A nanobody against 2-C-methyl-D-erythritol 4-phosphate cytidylyltransferase

The target is 2-C-methyl-D-erythritol 4-phosphate cytidylyltransferase from Thermodesulfobacteriota, an enzyme of isoprenoid precursor synthesis. The site spans helices and loops.

Target sequence: MGEYIPKQFLLLKEKPVLWHTLYAFQCSAAIDEILLVINPDWEQESNNIAKKFSKVKYVVFGGKTRQASVWAGLEAIEHTDIVLIHDGVRPFVSKNLIERVIKGVYKWEAVVPVLPVKETIKWVEGEIIKKTIPRHVLYSAQTPQGFKYLLLKEAYEEAQKQKRDFTDDASLLENRGTKVHVVSGESYNIKITTPEDLKWAQVILSCG

Starting nanobody: EVQLVESGGGLVQAGGSLRLSCVASGINIRYNLMAWYRQPPGNERDWVATIYILQLLYADSVKGRFTVSRDNAKNTLYLQMNSLEPEDTATYYCWDDDDEIWGQGTLVTVSS

The predicted pose of the binder on its target:
Amino acid sequence: MGEYIPKQFLLLKEKPVLWHTLYAFQCSAAIDEILLVINPDWEQESNNIAKKFSKVKYVVFGGKTRQASVWAGLEAIEHTDIVLIHDGVRPFVSKNLIERVIKGVYKWEAVVPVLPVKETIKWVEGEIIKKTIPRHVLYSAQTPQGFKYLLLKEAYEEAQKQKRDFTDDASLLENRGTKVHVVSGESYNIKITTPEDLKWAQVILSCG
Amino acid sequence: EVQLVESGGGLVQAGGSLRLSCVASGINIRYNLMAWYRQPPGNERDWVATIYILQLLYADSVKGRFTVSRDNAKNTLYLQMNSLEPEDTATYYCWDDDDEIWGQGTLVTVSS
């Protein structure tokens, strides 16, 4: 078979990672509705999880890239003031972080949670260090990333016309010259991308 | 309507083997998070094993002795229990986590 298991379906304390992510948003009073963007190849598995959460109002098919998937979600929204874009494999987003991002959107219209980079960053070419990058201005971005809906939608429409790909939602706005503000992220708000991340996820659940 | 029906329980000597079956109707178990639980006499239900997609998980107490599997064509979940110990005596239940449905249970008694 050789099947690859998408990270959102990896079991964490007997529930899929995606279940934990949806649970965090379901339990936040600051969240009105959830739109889940899914891979059509995993539709039944995704629907089985989504049906457990009353705030999941929409399930839509995504595209081949993250940007295409977010755009599919934005197109399906009829009306909203604020949208949060969140990785389905960040199951430990806190209520406080969600609220901090939302408050930031009311103040600044575009907000990204960040953590300062702790490690020295080296630019490497081949096997040779070329440069040490000054870390005092370097931050790692997390999700949820928060935006006024129309602001983000207009940025996505422009990106579609230009056929350009970006690594996150904030970068689309940066490309247009729009100011994107930061708020503090959280060290436990990890993205599960490796087997080691799953081990960390088990430890985080044990402390909770 | 979703139903889960376990079978295959019985009396077995310590060191013996049994295979439990759970026939599902009203769902397609291929897509579901399915599990086995057991309830020892006078105790709470304990998790035993889970099968989901390509993932098989086992409680520490049964690792290496029990194997969970499924036959999608027969819509049936299995628990192969080897090297049974008296501590394995319990009513065994099939669980469909997605629909939150329990089977009726099948009793396994392991004599010393």

Numbering runs sequentially along each chain, without an antibody scheme. All structures and outcomes here are computed predictions, untested by experiment.

At the start, the binder's CDR1 loop meets target P16, Q44 and N48. CDR2 lies against a largely hydrophobic surface that includes target I5, F9, L11 and W42, while the acidic CDR3 faces target K15, K51 and K52. Each variant is made from, and compared with, the working design, meaning the best so far. Mutations are always in the binder.

D97Q, in CDR3, scores below the starting design. The aspartate forms salt bridges with target K15 and K52, whereas glutamine keeps only the backbone hydrogen bond to K52. The likely cost is giving up charge pairing with little in return, and D97 stays.

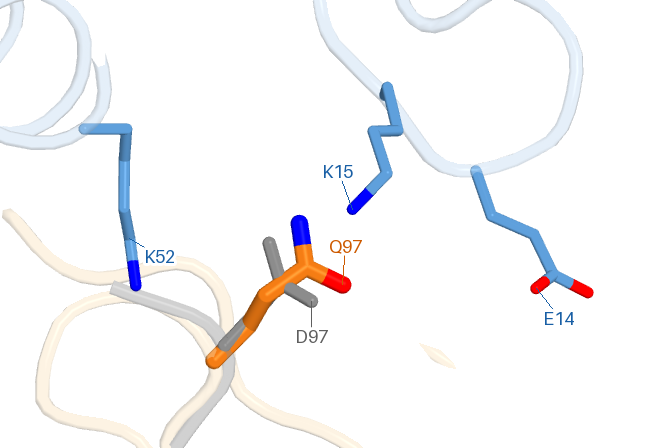
D97Q, with the old side chain gray, the new one orange, and target E14, K15 and K52 blue. Dashes in these pictures mark polar contacts in a single prediction; the discussion ignores those that don't recur across predictions.

L57M with D98V leaves predicted affinity about the same. Methionine rests on target L11 as leucine does, and valine takes over the aspartate's contact with target N48. Neither original side chain seems essential, but the pair is not adopted.

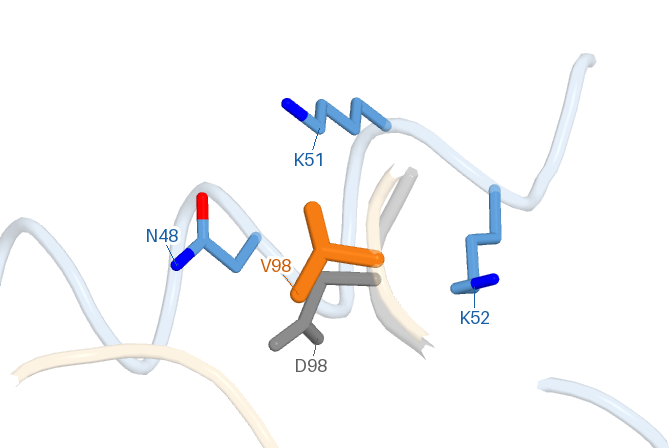
D98V beside target N48, K51 and K52.

D97F gives a predicted gain. The salt bridges go, but the ring packs against target K15, W19 and K52, and the backbone hydrogen bond to K52 survives. Lysine carries its charge on a long hydrocarbon stem, so lysines beside a tryptophan can plausibly suit a ring better than a carboxylate. F97 enters the working design.

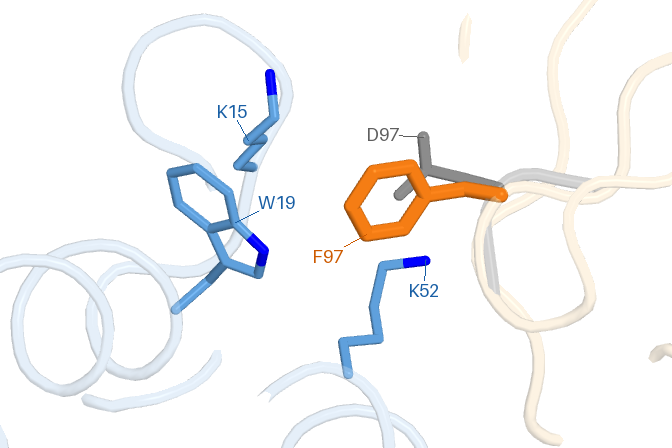
D97F among target K15, W19 and K52.

With L54I and F97Q, the modelled interaction gets weaker. Isoleucine preserves the contacts with target E3 and I5. Glutamine finds a hydrogen bond to the backbone of target E14 but gives up the ring's packing, which is the likelier cause of the loss. Both are discarded.

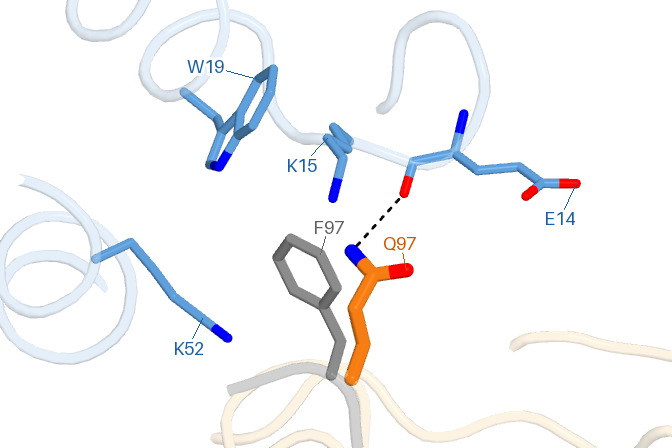
F97Q with target E14, K15, W19 and K52.

The combination of I53F, F97E and D98L scores far below the working design. No reliable pose emerges, so its contacts are unknown. It removes the favorable ring at 97 and adds bulk where binder I53 meets target F9, W42 and E45, but the three effects cannot be separated.

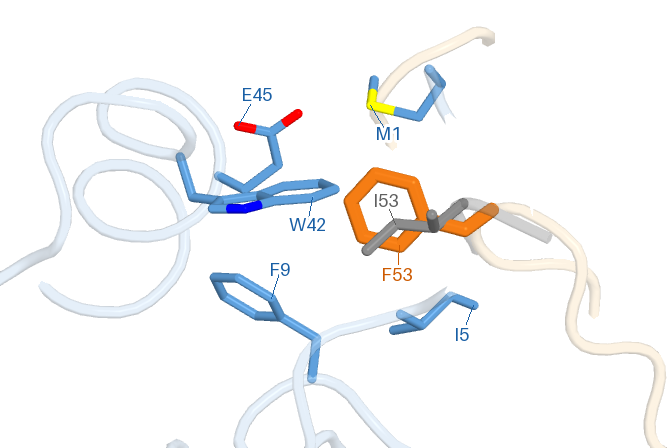
I53F near target I5, F9, W42 and E45.

T50V, in CDR2, brings a large predicted loss. Threonine only grazes target L11, while valine contacts target E14, and binder Y31 loses its backbone hydrogen bond to target N48. Replacing a hydroxyl with a methyl group may shift how the loops sit, though the contacts do not explain so large an effect. T50 stays.

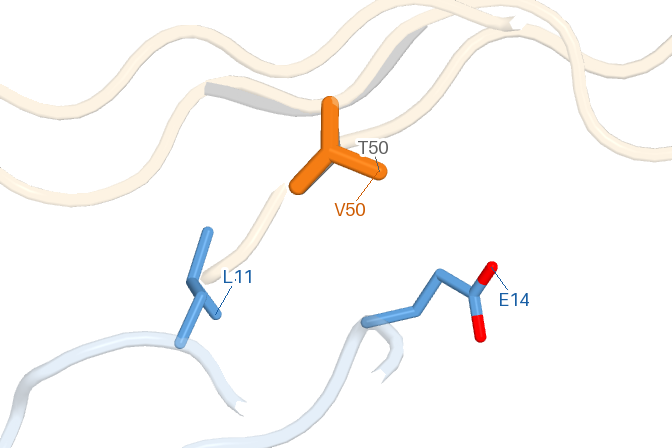
T50V beside target L11 and E14.

Y31K, Q55L and D98H together are predicted to be very harmful, and the binder cannot be placed with confidence. In the working design, Q55 hydrogen bonds to the backbone of target F9 and L11, which a leucine side chain cannot do. That is one plausible cause, alongside removal of the tyrosine that lies against target Q44.

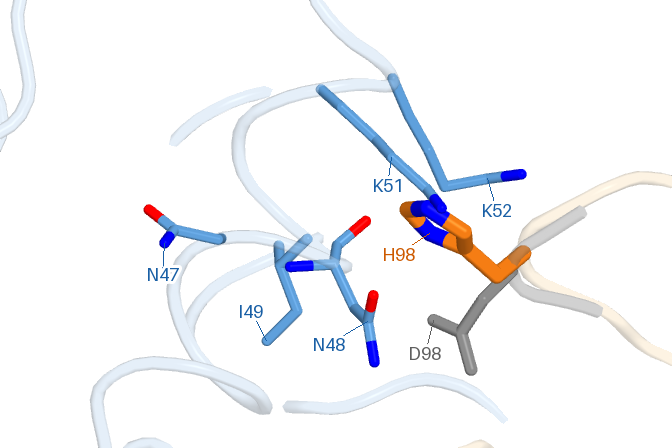
D98H overlaid on the earlier pose, near target N48, K51 and K52.

Predicted affinity decreases sharply with I53A and D99N. Isoleucine reaches target F9, W42 and E45, but alanine reaches only W42. Asparagine loses the aspartate's salt bridge to target K51 and hardly meets that residue. Lost packing and lost charge pairing may both contribute, and the pair is dropped.

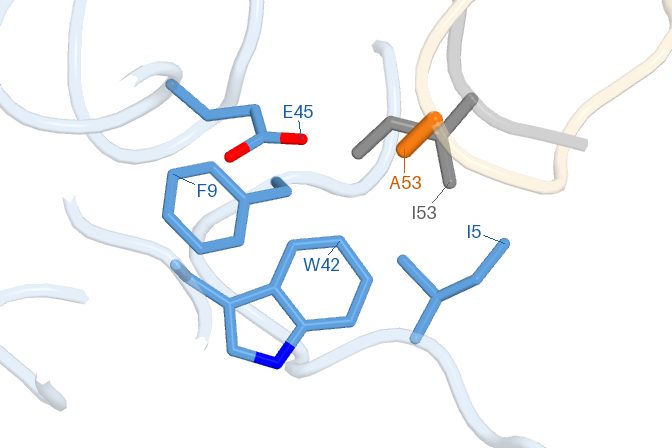
I53A with target I5, F9, W42 and E45.

Y52F with D98S scores above the working design. Phenylalanine retains the tyrosine's contacts with target F9, L11 and P16 and adds E45, while serine still lies against target N48. Binder Y31 also gains contact with target E45, and binder F97 with target P16. A ring without a hydroxyl may settle better on this mostly nonpolar patch, although neither mutation is tested alone. Both carry forward.

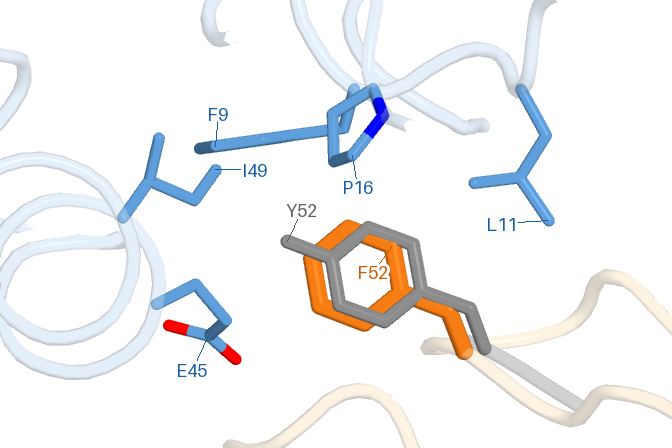
Y52F among target F9, L11, P16, E45 and I49.

S98N and E100R produce a large predicted loss, with no trustworthy pose to inspect. Binder E100 normally pairs with target K52, so arginine would put like charges together. Repulsion is a reasonable inference, but the asparagine may share the blame. Neither is kept.

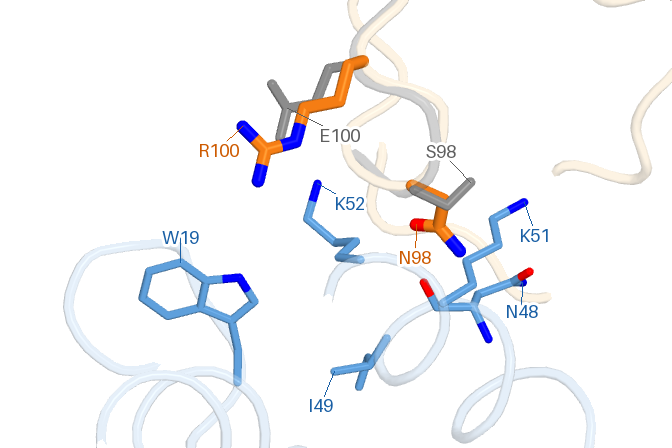
S98N and E100R overlaid on the earlier pose, near target N48, K51 and K52.

With Y31H, N32Y and I53L, the modelled interaction gets stronger. Histidine keeps the old packing and backbone hydrogen bond, and adds hydrogen bonds to target Q44 and E45. Binder N32 by now only brushes target N48, whereas tyrosine both packs against it and hydrogen bonds to it. Leucine holds target F9, W42 and E45, though it lacks the contact with I5 that isoleucine has by this stage.

Binder S98 also gains a hydrogen bond to the backbone of target N48. A better match to this polar helix face probably helps, but the credit belongs to the set, and all three join the working design.

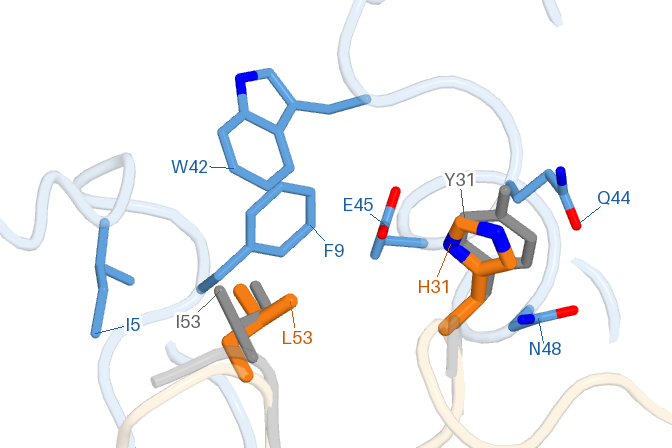
I53L and Y31H with target F9, W42, Q44, E45 and N48.

H31Y, L33I and S98D are predicted to be harmful as a group. Tyrosine still touches target Q44 and E45 but lacks histidine's hydrogen bonds to them, and isoleucine meets target P16 as leucine does. The hydrogen bonds from binder positions 32 and 98 to target N48 also go. A new backbone hydrogen bond to target K52 apparently does not compensate, and the variant is set aside.

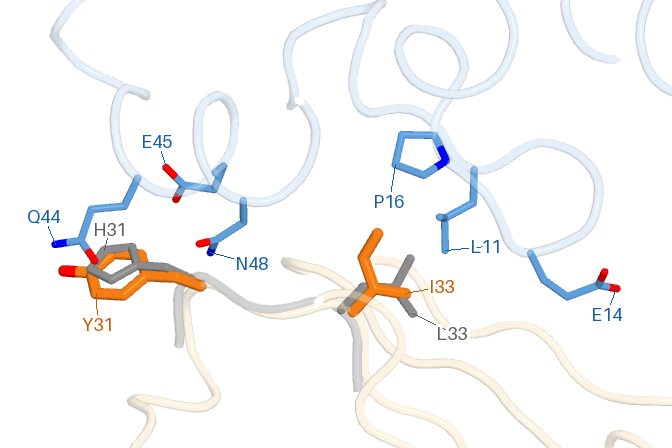
H31Y and L33I with target P16, Q44, E45 and N48.

Q55L, F97I and E100Q score far below the working design and yield no dependable pose. They remove, respectively, the amide that bonds to the target backbone, the ring against target W19 and the charge paired with target K52. Any of these could matter.

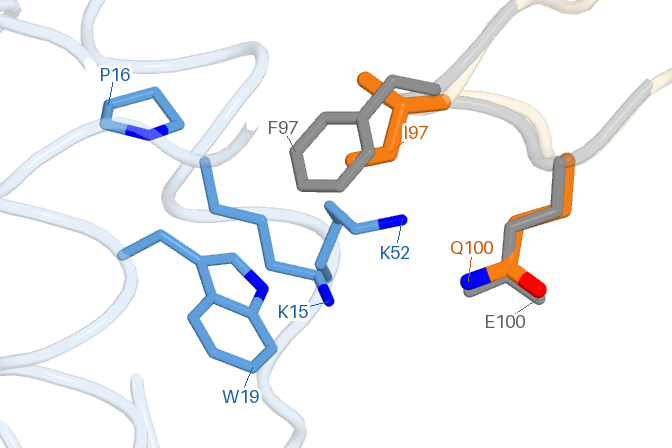
F97I and E100Q overlaid on the earlier pose, near target K15, W19 and K52.

For T50Y with S98L, predicted affinity decreases greatly. Tyrosine reaches target E14, and leucine spreads across target N48, K51 and K52. However, serine's hydrogen bond disappears, as do those from binder H31 to target Q44 and binder Y32 to target N48, along with the salt bridge to target K51. The added bulk seems to disturb polar contacts elsewhere, and neither mutation is kept.

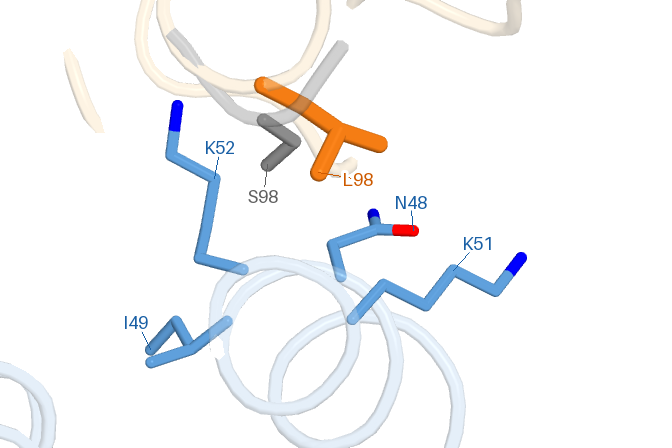
S98L beside target N48, I49, K51 and K52.

H31R, L33Y and L54S make the modelled interaction much weaker. Arginine forms a salt bridge with target E45 but abandons Q44 and N48. Position 33 moves from target P16 to L11 and E14, bonding to the latter's backbone, and serine loses most of leucine's contact with target E3. The new contacts appear to be worth less than the old ones, so the working design stands.

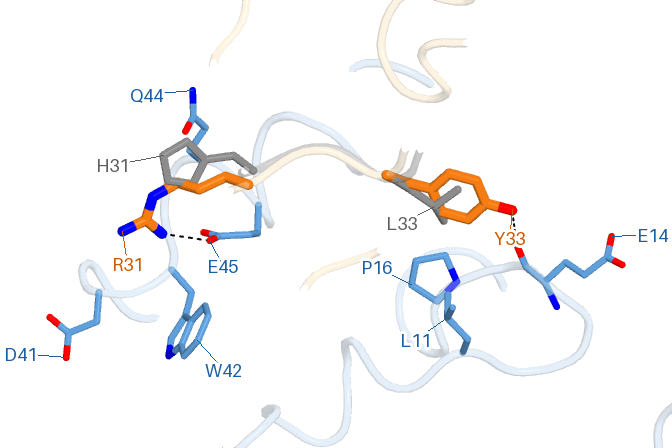
H31R and L33Y with target L11, E14, P16, Q44 and E45.

H31Y with F97D gives a large predicted loss. Both restore starting residues: aspartate regains the salt bridges to target K15 and K52 at the expense of the ring's packing, and tyrosine forfeits the hydrogen bonds to target Q44 and E45. This agrees with the earlier gain from D97F alone, though here the loss may be shared.

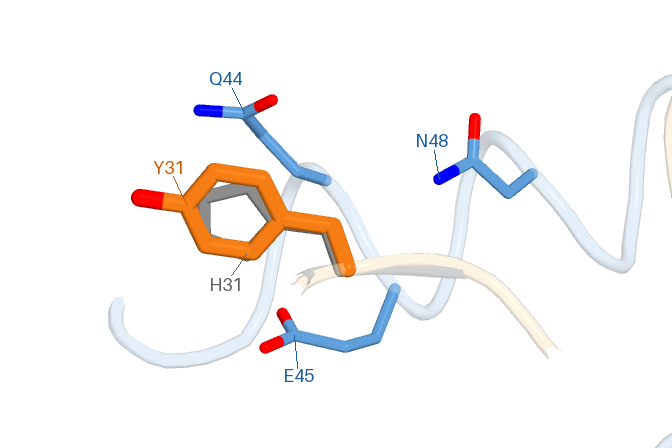
H31Y beside target Q44, E45 and N48.

L57V and S98R score far below the working design, and their placement on the target is uncertain. Valine shortens a side chain that now touches target L11 and E14, while arginine brings bulk and positive charge near target K51 and K52. Either could upset the fit.

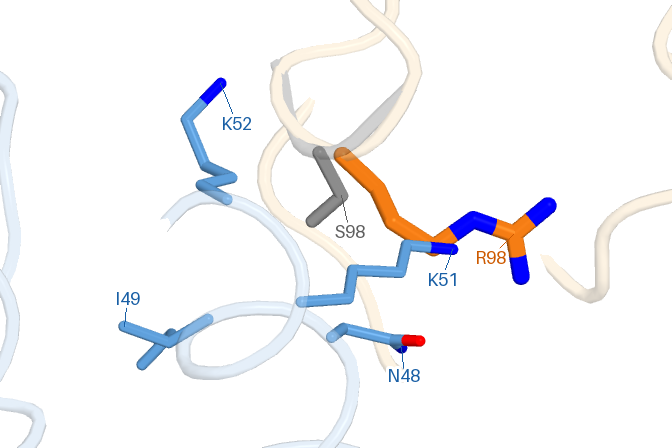
S98R overlaid on the earlier pose, near target N48, I49, K51 and K52.

The best design overall carries Y31H, N32Y, Y52F, I53L, D97F and D98S. It scores far above the start, and its interface is predicted with confidence.

Final sequence: EVQLVESGGGLVQAGGSLRLSCVASGINIRHYLMAWYRQPPGNERDWVATIFLLQLLYADSVKGRFTVSRDNAKNTLYLQMNSLEPEDTATYYCWDFSDEIWGQGTLVTVSS

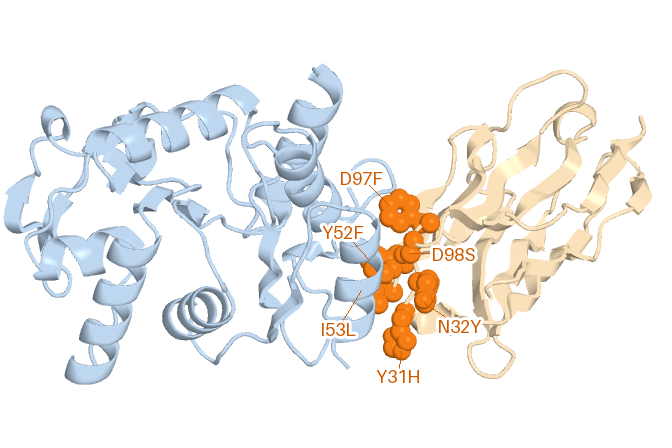
The final complex, with the target pale blue, the binder pale orange, and side chains that differ from the start as orange spheres.

Against this target, the predictions favor hydrophobic packing supported by well-placed polar groups. The clearest preference is for phenylalanine at binder position 97, against target K15, W19 and K52, where it does better than aspartate or glutamine. In CDR2, F52 and L53 cover the patch around target F9, binder L57 lies on target L11, and binder Q55 offers an amide to the target backbone. Along the helix, the favored binder residues are H31, Y32 and S98, which between them hydrogen bond to target Q44, E45 and N48, with acidic D99 and E100 paired to target K51 and K52. Apart from position 97, these preferences rest on mutations made in groups.

The predictions also favor keeping binder T50, where even valine is costly. With less certainty, they argue against shrinking binder positions 53, 54 or 57, putting leucine at 55, placing a large side chain at 98, or removing the negative charges at 99 and 100.